The surface this nanobody covers on a SnoaL-like protein from Actinomycetes spans helices, strands and loops, mixing leucines and valines with charged side chains.

Target sequence: MNCLHRLMVSHHDHLADWLSEGKPGSFQAFLDAHDPDFSLVTVPGELLDLAALRSGLSRGGGSRPGLRIRISDMTHLIPGVCQFREQHEVDNRVVDMRIVTAVVRDGRVLGLQETARPVAED

Starting nanobody: QVQLQESGGGLVQAGGSLRLSCAASAANFSTIDFGWYRQAPGKERAAAAAAYRNGVTSAADSVKGRFTISRDNAKNTVYLQMNSLKPEDTAVYYCAATSGGSLIYSYWGQGTQVTVSS

Predicted structure:
């Protein structure tokens, strides 16, 4: 067990709770987990700061009924930097899979870079 | 660049059915996730259903078992089949789409009105 793993799990659970159920407290907890200098490279290759992330997700409450996000296979590259698998499930069915590199500073998510993996068609 | 146009709304009696269509103009339709949202009078816009690019679908608890989202990749069209309609389903229904691989719905249609009379 390590604090990076707990942080990534908590961060993604808050996001999934927001997207699946629209709980405002979950969205705020998700946002509060980020460093003010946060940056995200999305799967399509967009570079987003925290304001853009907030704006983009603010309309998404409840948009993904039944969504859960599972974190697995975490590797620690150097202090504060990890890689892991991020699996998206809807009603226990896989809909997306990503490999994520995360940078953490002072207990907050400073950076995320996401690459998609193929998901078998249903 | 995704453009969305809803159709199929109208007036229907409680217990009736409607099928909404969403025509999508997109280069890579099969790589896009779609959703249907609705906005009832005086309420915030809320999700009703989602269809993932791998064929998985889901529906909000309030419509589960009554509403079914589907997609036809050959026709670049997303559907919402609405059965057992109730007066509380009265709303403007919006089709929405992601930018490929995103959880963010960046593209929205103009909406189609559904009115369910008692």
């Amino acid at each position: 067990m390590n604090c990076l793993h707990r942080l990534m799990v908590s961060h993604h659970d808050h996001l999934a709770d927001w997207l699946s159920e629209g709980k405002p407290g979950s969205f705020q907890a998700f946002l509060d987990a980020h460093d003010p200098d946060f940056s995200l490279v999305t799967v399509p290759g967009e570079l987003l700061d925290l304001a853009a992330l907030r704006s983009g997700l603010s309309r998404g409450g409840g948009s993904r009924p039944g969504l859960r996000i599972r974190i697995s296979d975490m590797t620690h590259l150097i202090p504060g930097v990890c890689q892991f698998r991020e699996q998206h499930e809807v009603d226990n069915r896989v809909v997306d899979m990503r490999i994520v590199t995360a940078v953490v500073r002072d207990g907050r998510v400073l950076g995320l870079q996401e690459t998609a993996r193929p998901v078998a068609e249903d | 660049q995704v453009q969305l146009q809803e159709s199929g709304g109208g007036l229907v009696q409680a217990g009736g059915s409607l099928r909404l269509s969403c025509a999508a103009s997109a280069a890579n339709f099969s790589t896009i996730d779609f959703g249907w949202y609705r906005q009832a009078p005086g309420k915030e816009r809320a999700a009703a259903a989602a269809a993932y690019r791998n064929g998985v679908t889901s529906a909000a608890d309030s419509v589960k078992g009554r509403f079914t989202i589907s997609r036809d990749n050959a026709k670049n069209t997303v559907y919402l089949q609405m059965n057992s309609l109730k007066p509380e389903d009265t709303a403007v229904y919006y089709c929405a789409a992601t930018s490929g691989g995103s959880l963010i719905y960046s593209y929205w249609g103009q909406g189609t009105q559904v009115t369910v009379s008692s």

Structures and effects on binding are presumably sensible guesses from a structure prediction model, and none is measured. Numbering runs sequentially along each chain, without an antibody scheme.

The binder initially touches the target through its framework and two binding loops, CDR2 and CDR3. Each trial makes substitutions in the running best, and they carry forward only if the prediction improves.

Q: What do S58G in CDR2 and L103T and I104V in CDR3 do?

A: The modelled interaction gets much weaker. Glycine loses serine's hydrogen bond to the target's P65 backbone, and the smaller, polar threonine gives up leucine's packing against target L19 and H88. Valine keeps isoleucine's partners, so the other substitutions look the likelier causes.

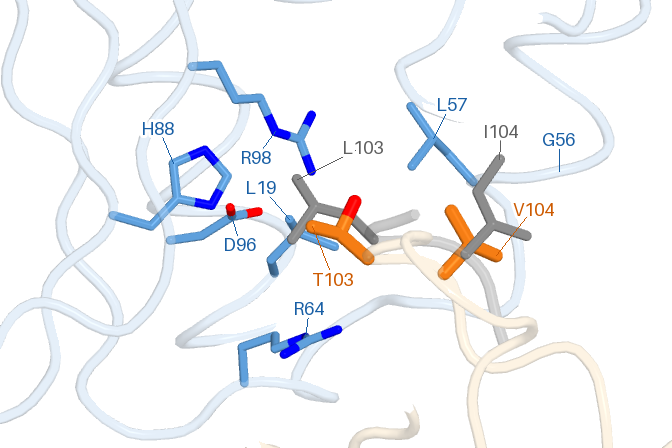
L103T and I104V near target L19, L57 and H88, with old side chains gray, new ones orange and target residues blue. In every panel, a dashed line is a polar contact in that particular model; only those that persist from model to model count as bonds in the text.

Q: What happens with G101Q in CDR3?

A: It strengthens the modelled interaction and enters the running best. Glycine offers only a backbone hydrogen bond to target R98, whereas glutamine lies against target V43 and D96 and hydrogen-bonds to D96. A side chain here apparently fills unused space.

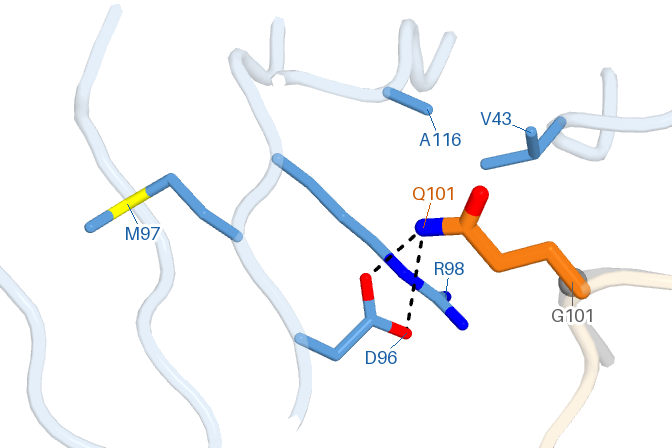
G101Q with target V43, D96 and R98.

Q: How does I104Y in CDR3 fare?

A: The modelled interaction weakens. Tyrosine retains contact with target G56 and L57, reaches L48 and hydrogen-bonds to E46, but binder Q101 stops packing against target D96. The bulky ring may disturb the loop more than its new contacts repay.

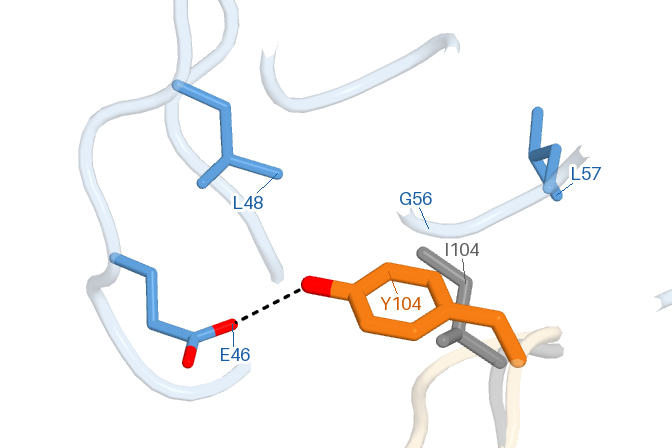
I104Y with target E46, L48, G56 and L57.

Q: What about Y52S and N54Y in CDR2?

A: Together they leave the modelled interaction far weaker. The original tyrosine covers target R64, V90 and V95, while serine reaches only V95. Position 54 trades a hydrogen bond to the target's V94 backbone for packing against V95 and V119. Either loss could matter.

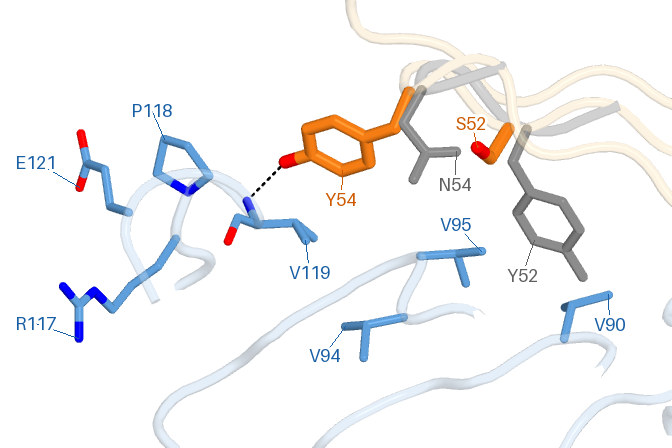
Y52S and N54Y near target V90, V94, V95 and V119.

Q: What if Y52R in CDR2 joins S99R and I104L in CDR3?

A: The modelled interaction becomes much weaker. The binder can no longer be placed reliably, so no new contacts explain the result. Replacing an aromatic ring with a positive charge beside target R64 is one plausible cause.

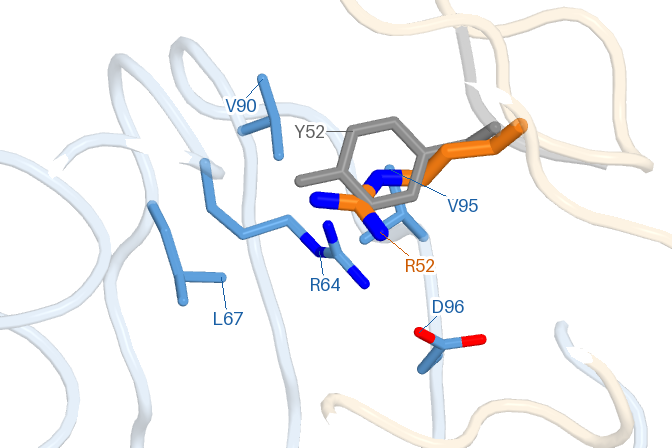
Y52R with target R64, V90 and V95.

Q: What does S99T in CDR3 change?

A: The modelled interaction stays about the same, and serine remains. It only grazes target P44, and threonine finds no lasting partner, so the extra methyl group seems to have little to act on.

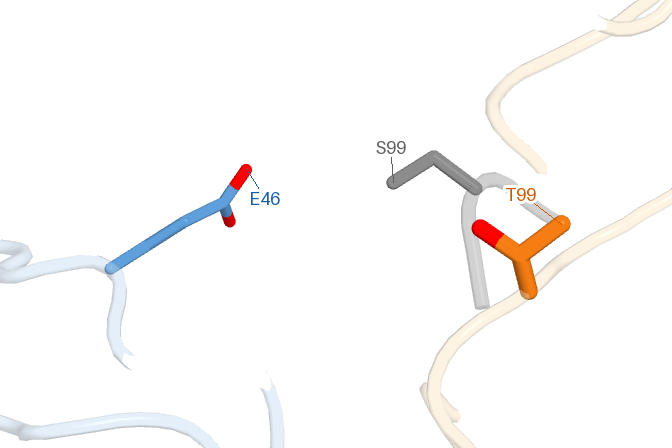
S99T with target E46.

Q: What follows from S102P in CDR3?

A: A weaker modelled interaction. Proline rests against target R98 but loses serine's backbone hydrogen bond to R64. Hydrogen bonds from binder Q101 to target D96 and from binder L103 to target R64 also disappear. Proline's rigid ring and missing amide hydrogen probably suit this loop poorly.

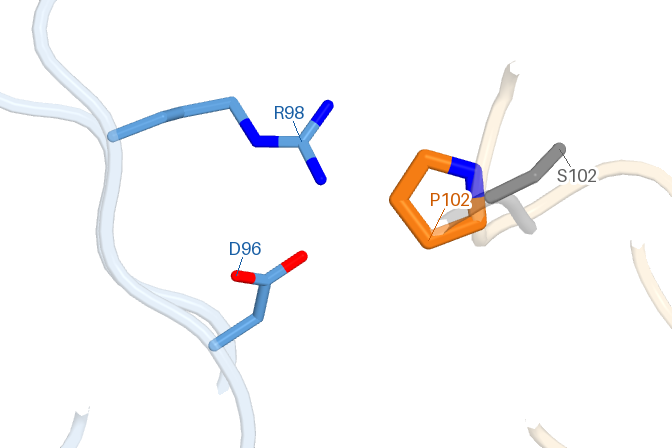
S102P with target D96 and R98.

Q: How do N54T in CDR2 and G100E and Q101G in CDR3 perform?

A: They weaken the modelled interaction. Threonine swaps the hydrogen bond to the target's V94 backbone for packing, and glutamate merely brushes target P44. Restoring glycine removes the side-chain contacts with target V43 and D96, probably undoing the earlier gain.

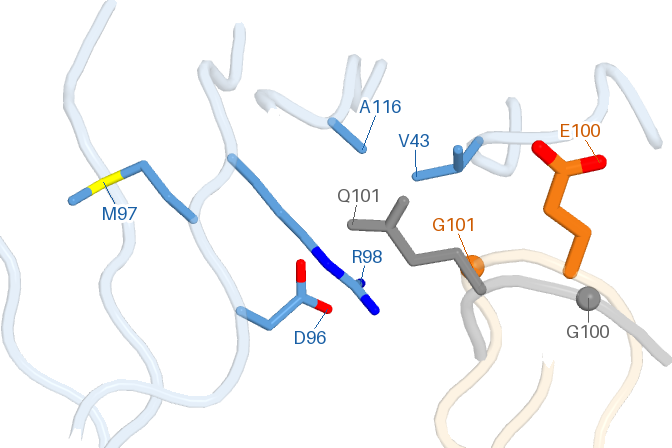
G100E and Q101G near target V43, D96 and R98.

Q: What comes of T98K and I104V in CDR3?

A: The modelled interaction gets stronger, and both carry forward. Position 104 moves from target G56 and L57 to G60, while binder Y37 and R53 gain hydrogen bonds to the target backbone at S63 and V95. These may outweigh two apparent costs: lysine puts a positive charge near target R64, and binder D33 loses its salt bridge to that arginine. Neither substitution can be credited alone.

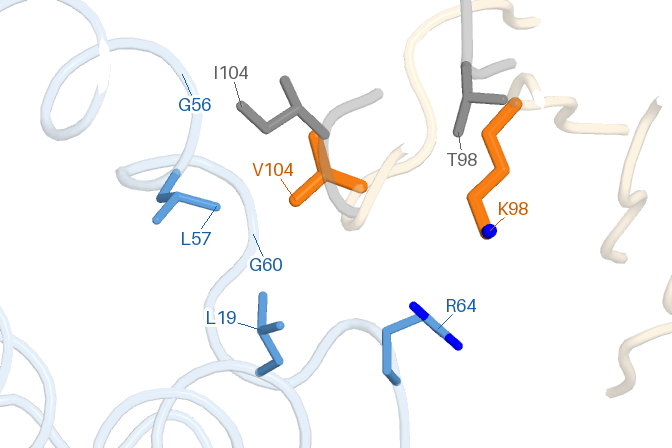
T98K and I104V near target L57, G60 and R64.

Q: What about Y52T in CDR2 with G100V and S102N in CDR3?

A: The modelled interaction weakens sharply. Threonine keeps target V95 but loses V90, the new CDR3 residues make only glancing contact, and binder R53 loses its salt bridge to target D96. The missing ring is again a suspect.

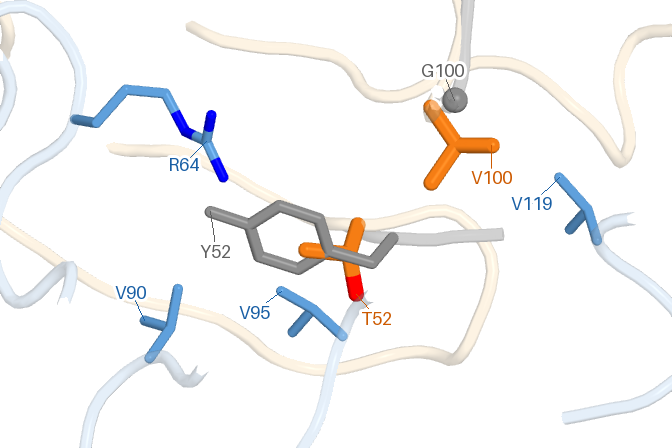
Y52T and G100V near target R64, V90 and V95.

Q: What happens with N54L in CDR2 plus G100L and L103Y in CDR3?

A: The result is a weaker modelled interaction. Tyrosine adds hydrogen bonds to target E86, R98 and E114, while position 100 still hardly engages. Position 54 loses its bonds to the target backbone at V94 and A120, though it gains one to R93, and binder R53 lets go of target V95 and D96. Losses in CDR2 may outweigh gains in CDR3.

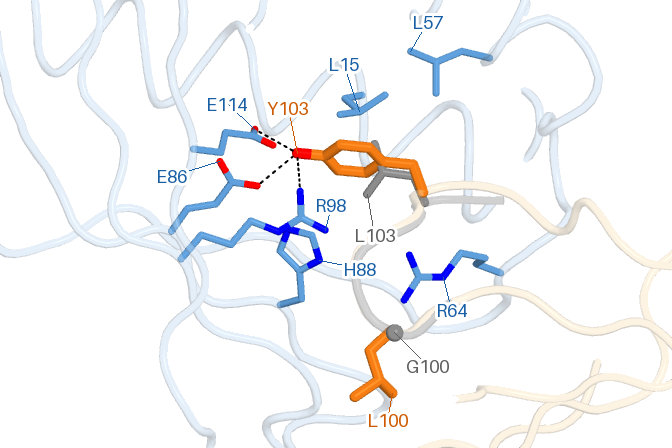
G100L and L103Y near target E86, H88, R98 and E114.

Q: How do S58T in CDR2 and G100D in CDR3 fare?

A: The modelled interaction gets weaker. Threonine packs more closely against target V90, and aspartate, like glycine, only skims target D96. The contacts explain little, though repulsion between the aspartates is possible.

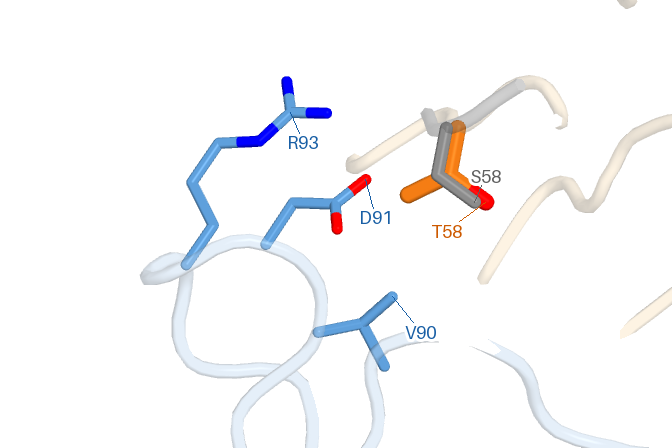
S58T with target V90, D91 and R93.

Q: What does S102R in CDR3 do?

A: It leaves the modelled interaction essentially unchanged and is not kept. Where serine grazes target R64, arginine forms a salt bridge with E46. Binder R53 loses its bond to the target's V95 backbone, which may offset that gain.

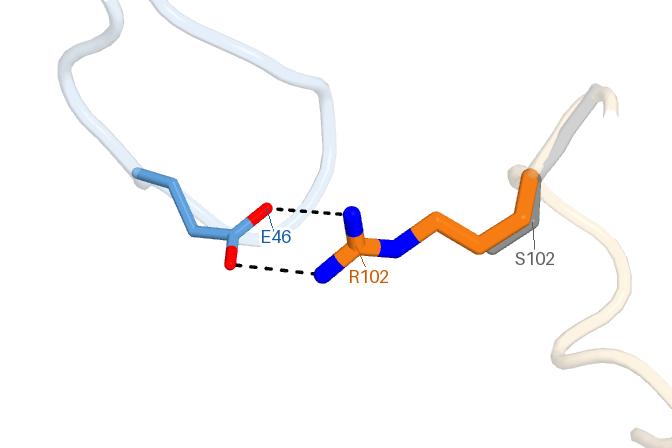
S102R with target E46.

Q: And Y52W in CDR2?

A: The modelled interaction is far weaker. Tryptophan still covers target V90 and V95 and adds R64, but the binder shifts, and its Y37 and R53 lose their hydrogen bonds to the target backbone. The larger ring seems to fit only by displacing the rest of the interface.

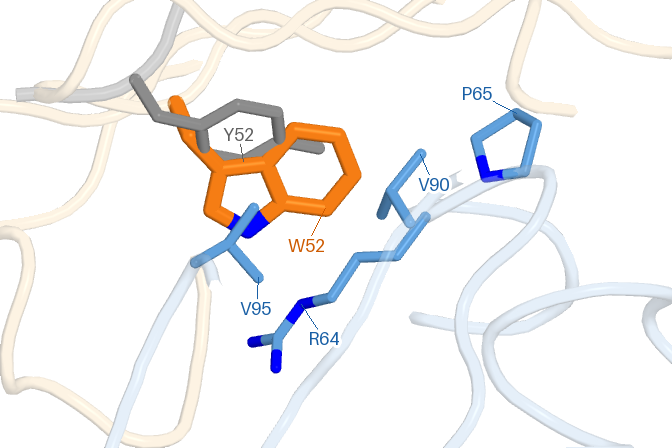
Y52W with target R64, P65, V90 and V95.

Q: What results from Y52N and R53M in CDR2?

A: A much weaker modelled interaction, with no dependable placement of the binder. The pair removes the ring lying against target V90 and V95 and the charge that pairs with D96. Their separate effects cannot be told apart.

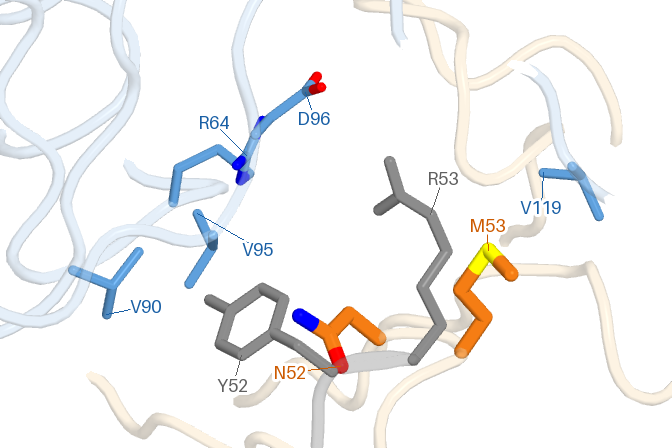
Y52N and R53M near target V90, V95 and D96.

Q: What do G100V, Q101H and S102R do together in CDR3?

A: They strengthen the modelled interaction and join the running best. Histidine keeps glutamine's contacts with target V43 and R98, adding packing against A116 and a hydrogen bond to D96. Arginine pairs with target E46, valine stays peripheral, and binder R53 loses its bonds to target V95 and D96. Since S102R alone changes little, histidine's flat, polar ring is a plausible contributor, but the gain belongs to the combination.

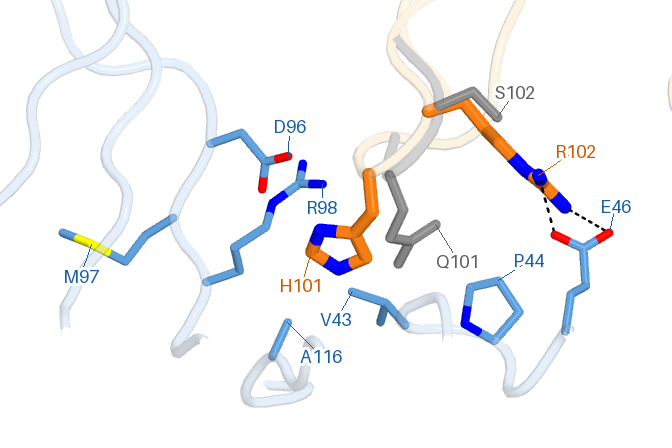
Q101H and S102R near target V43, E46, D96 and A116.

Q: What about Y52D and N54Y in CDR2 with Y105Q in CDR3?

A: The modelled interaction weakens greatly, and the binder's position is too uncertain to read contacts from. The replaced residues supply packing against target V90, V95 and R64 and a hydrogen bond to V94, so several supports probably fail together.

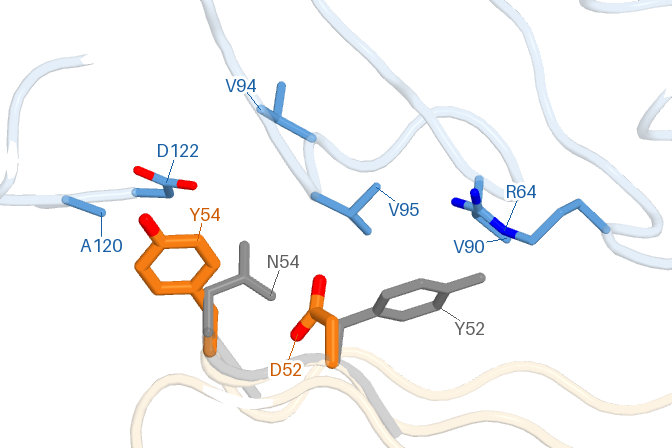
Y52D and N54Y, overlaid on the earlier design's pose, near target V90, V94 and V95.

Q: How do Y52F and S58N in CDR2 perform?

A: The modelled interaction holds about level, and neither is kept. Phenylalanine covers target V90 and V95 as tyrosine does, suggesting that the ring matters more than its hydroxyl. Asparagine turns serine's light touch into packing against target V90 and a bond to the P65 backbone, which could mask a small cost.

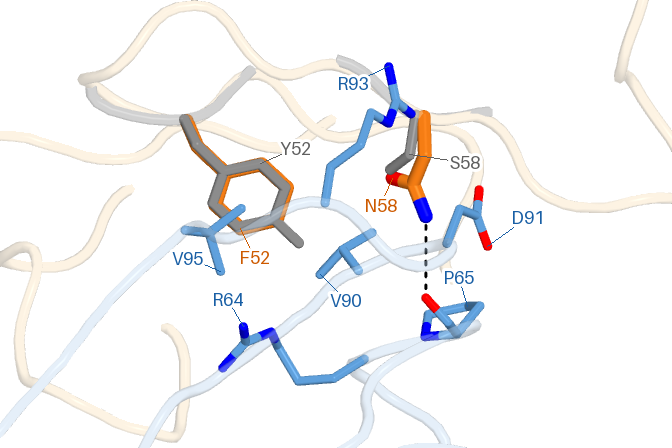
Y52F and S58N near target P65, V90 and V95.

The best design overall carries T98K, G100V, G101H, S102R and I104V, and its modelled interaction is far stronger than the starting one, with a confidently predicted interface.

Final nanobody: QVQLQESGGGLVQAGGSLRLSCAASAANFSTIDFGWYRQAPGKERAAAAAAYRNGVTSAADSVKGRFTISRDNAKNTVYLQMNSLKPEDTAVYYCAAKSVHRLVYSYWGQGTQVTVSS

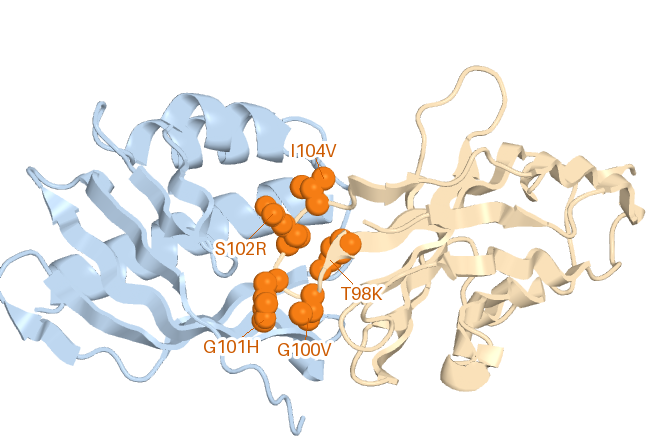
The final complex, with the target pale blue, the binder pale orange and side chains that differ from the start as orange spheres.

Against this target, the predictions favor tyrosine or phenylalanine at binder position 52, over target V90 and V95. Tryptophan fares badly there, as does every combination with a small polar or charged replacement. At binder position 101, they favor glutamine or histidine, which can pack against target V43 and hydrogen-bond to D96.

Around these, the favored binder keeps N54 bonded to the target's V94 backbone, L103 against target L15, L19 and L57, and Y105 against target R64, though none is tested alone. Its framework Y37 and A47 meet target S63 and P65. Compact aliphatic residues suit position 104, and arginine at 102 can reach target E46.

The predictions argue against proline at binder position 102, tyrosine at 104 and, more tentatively, acidic residues at 100. An added hydrogen bond or salt bridge needs to be weighed against whatever the rest of the interface gives up.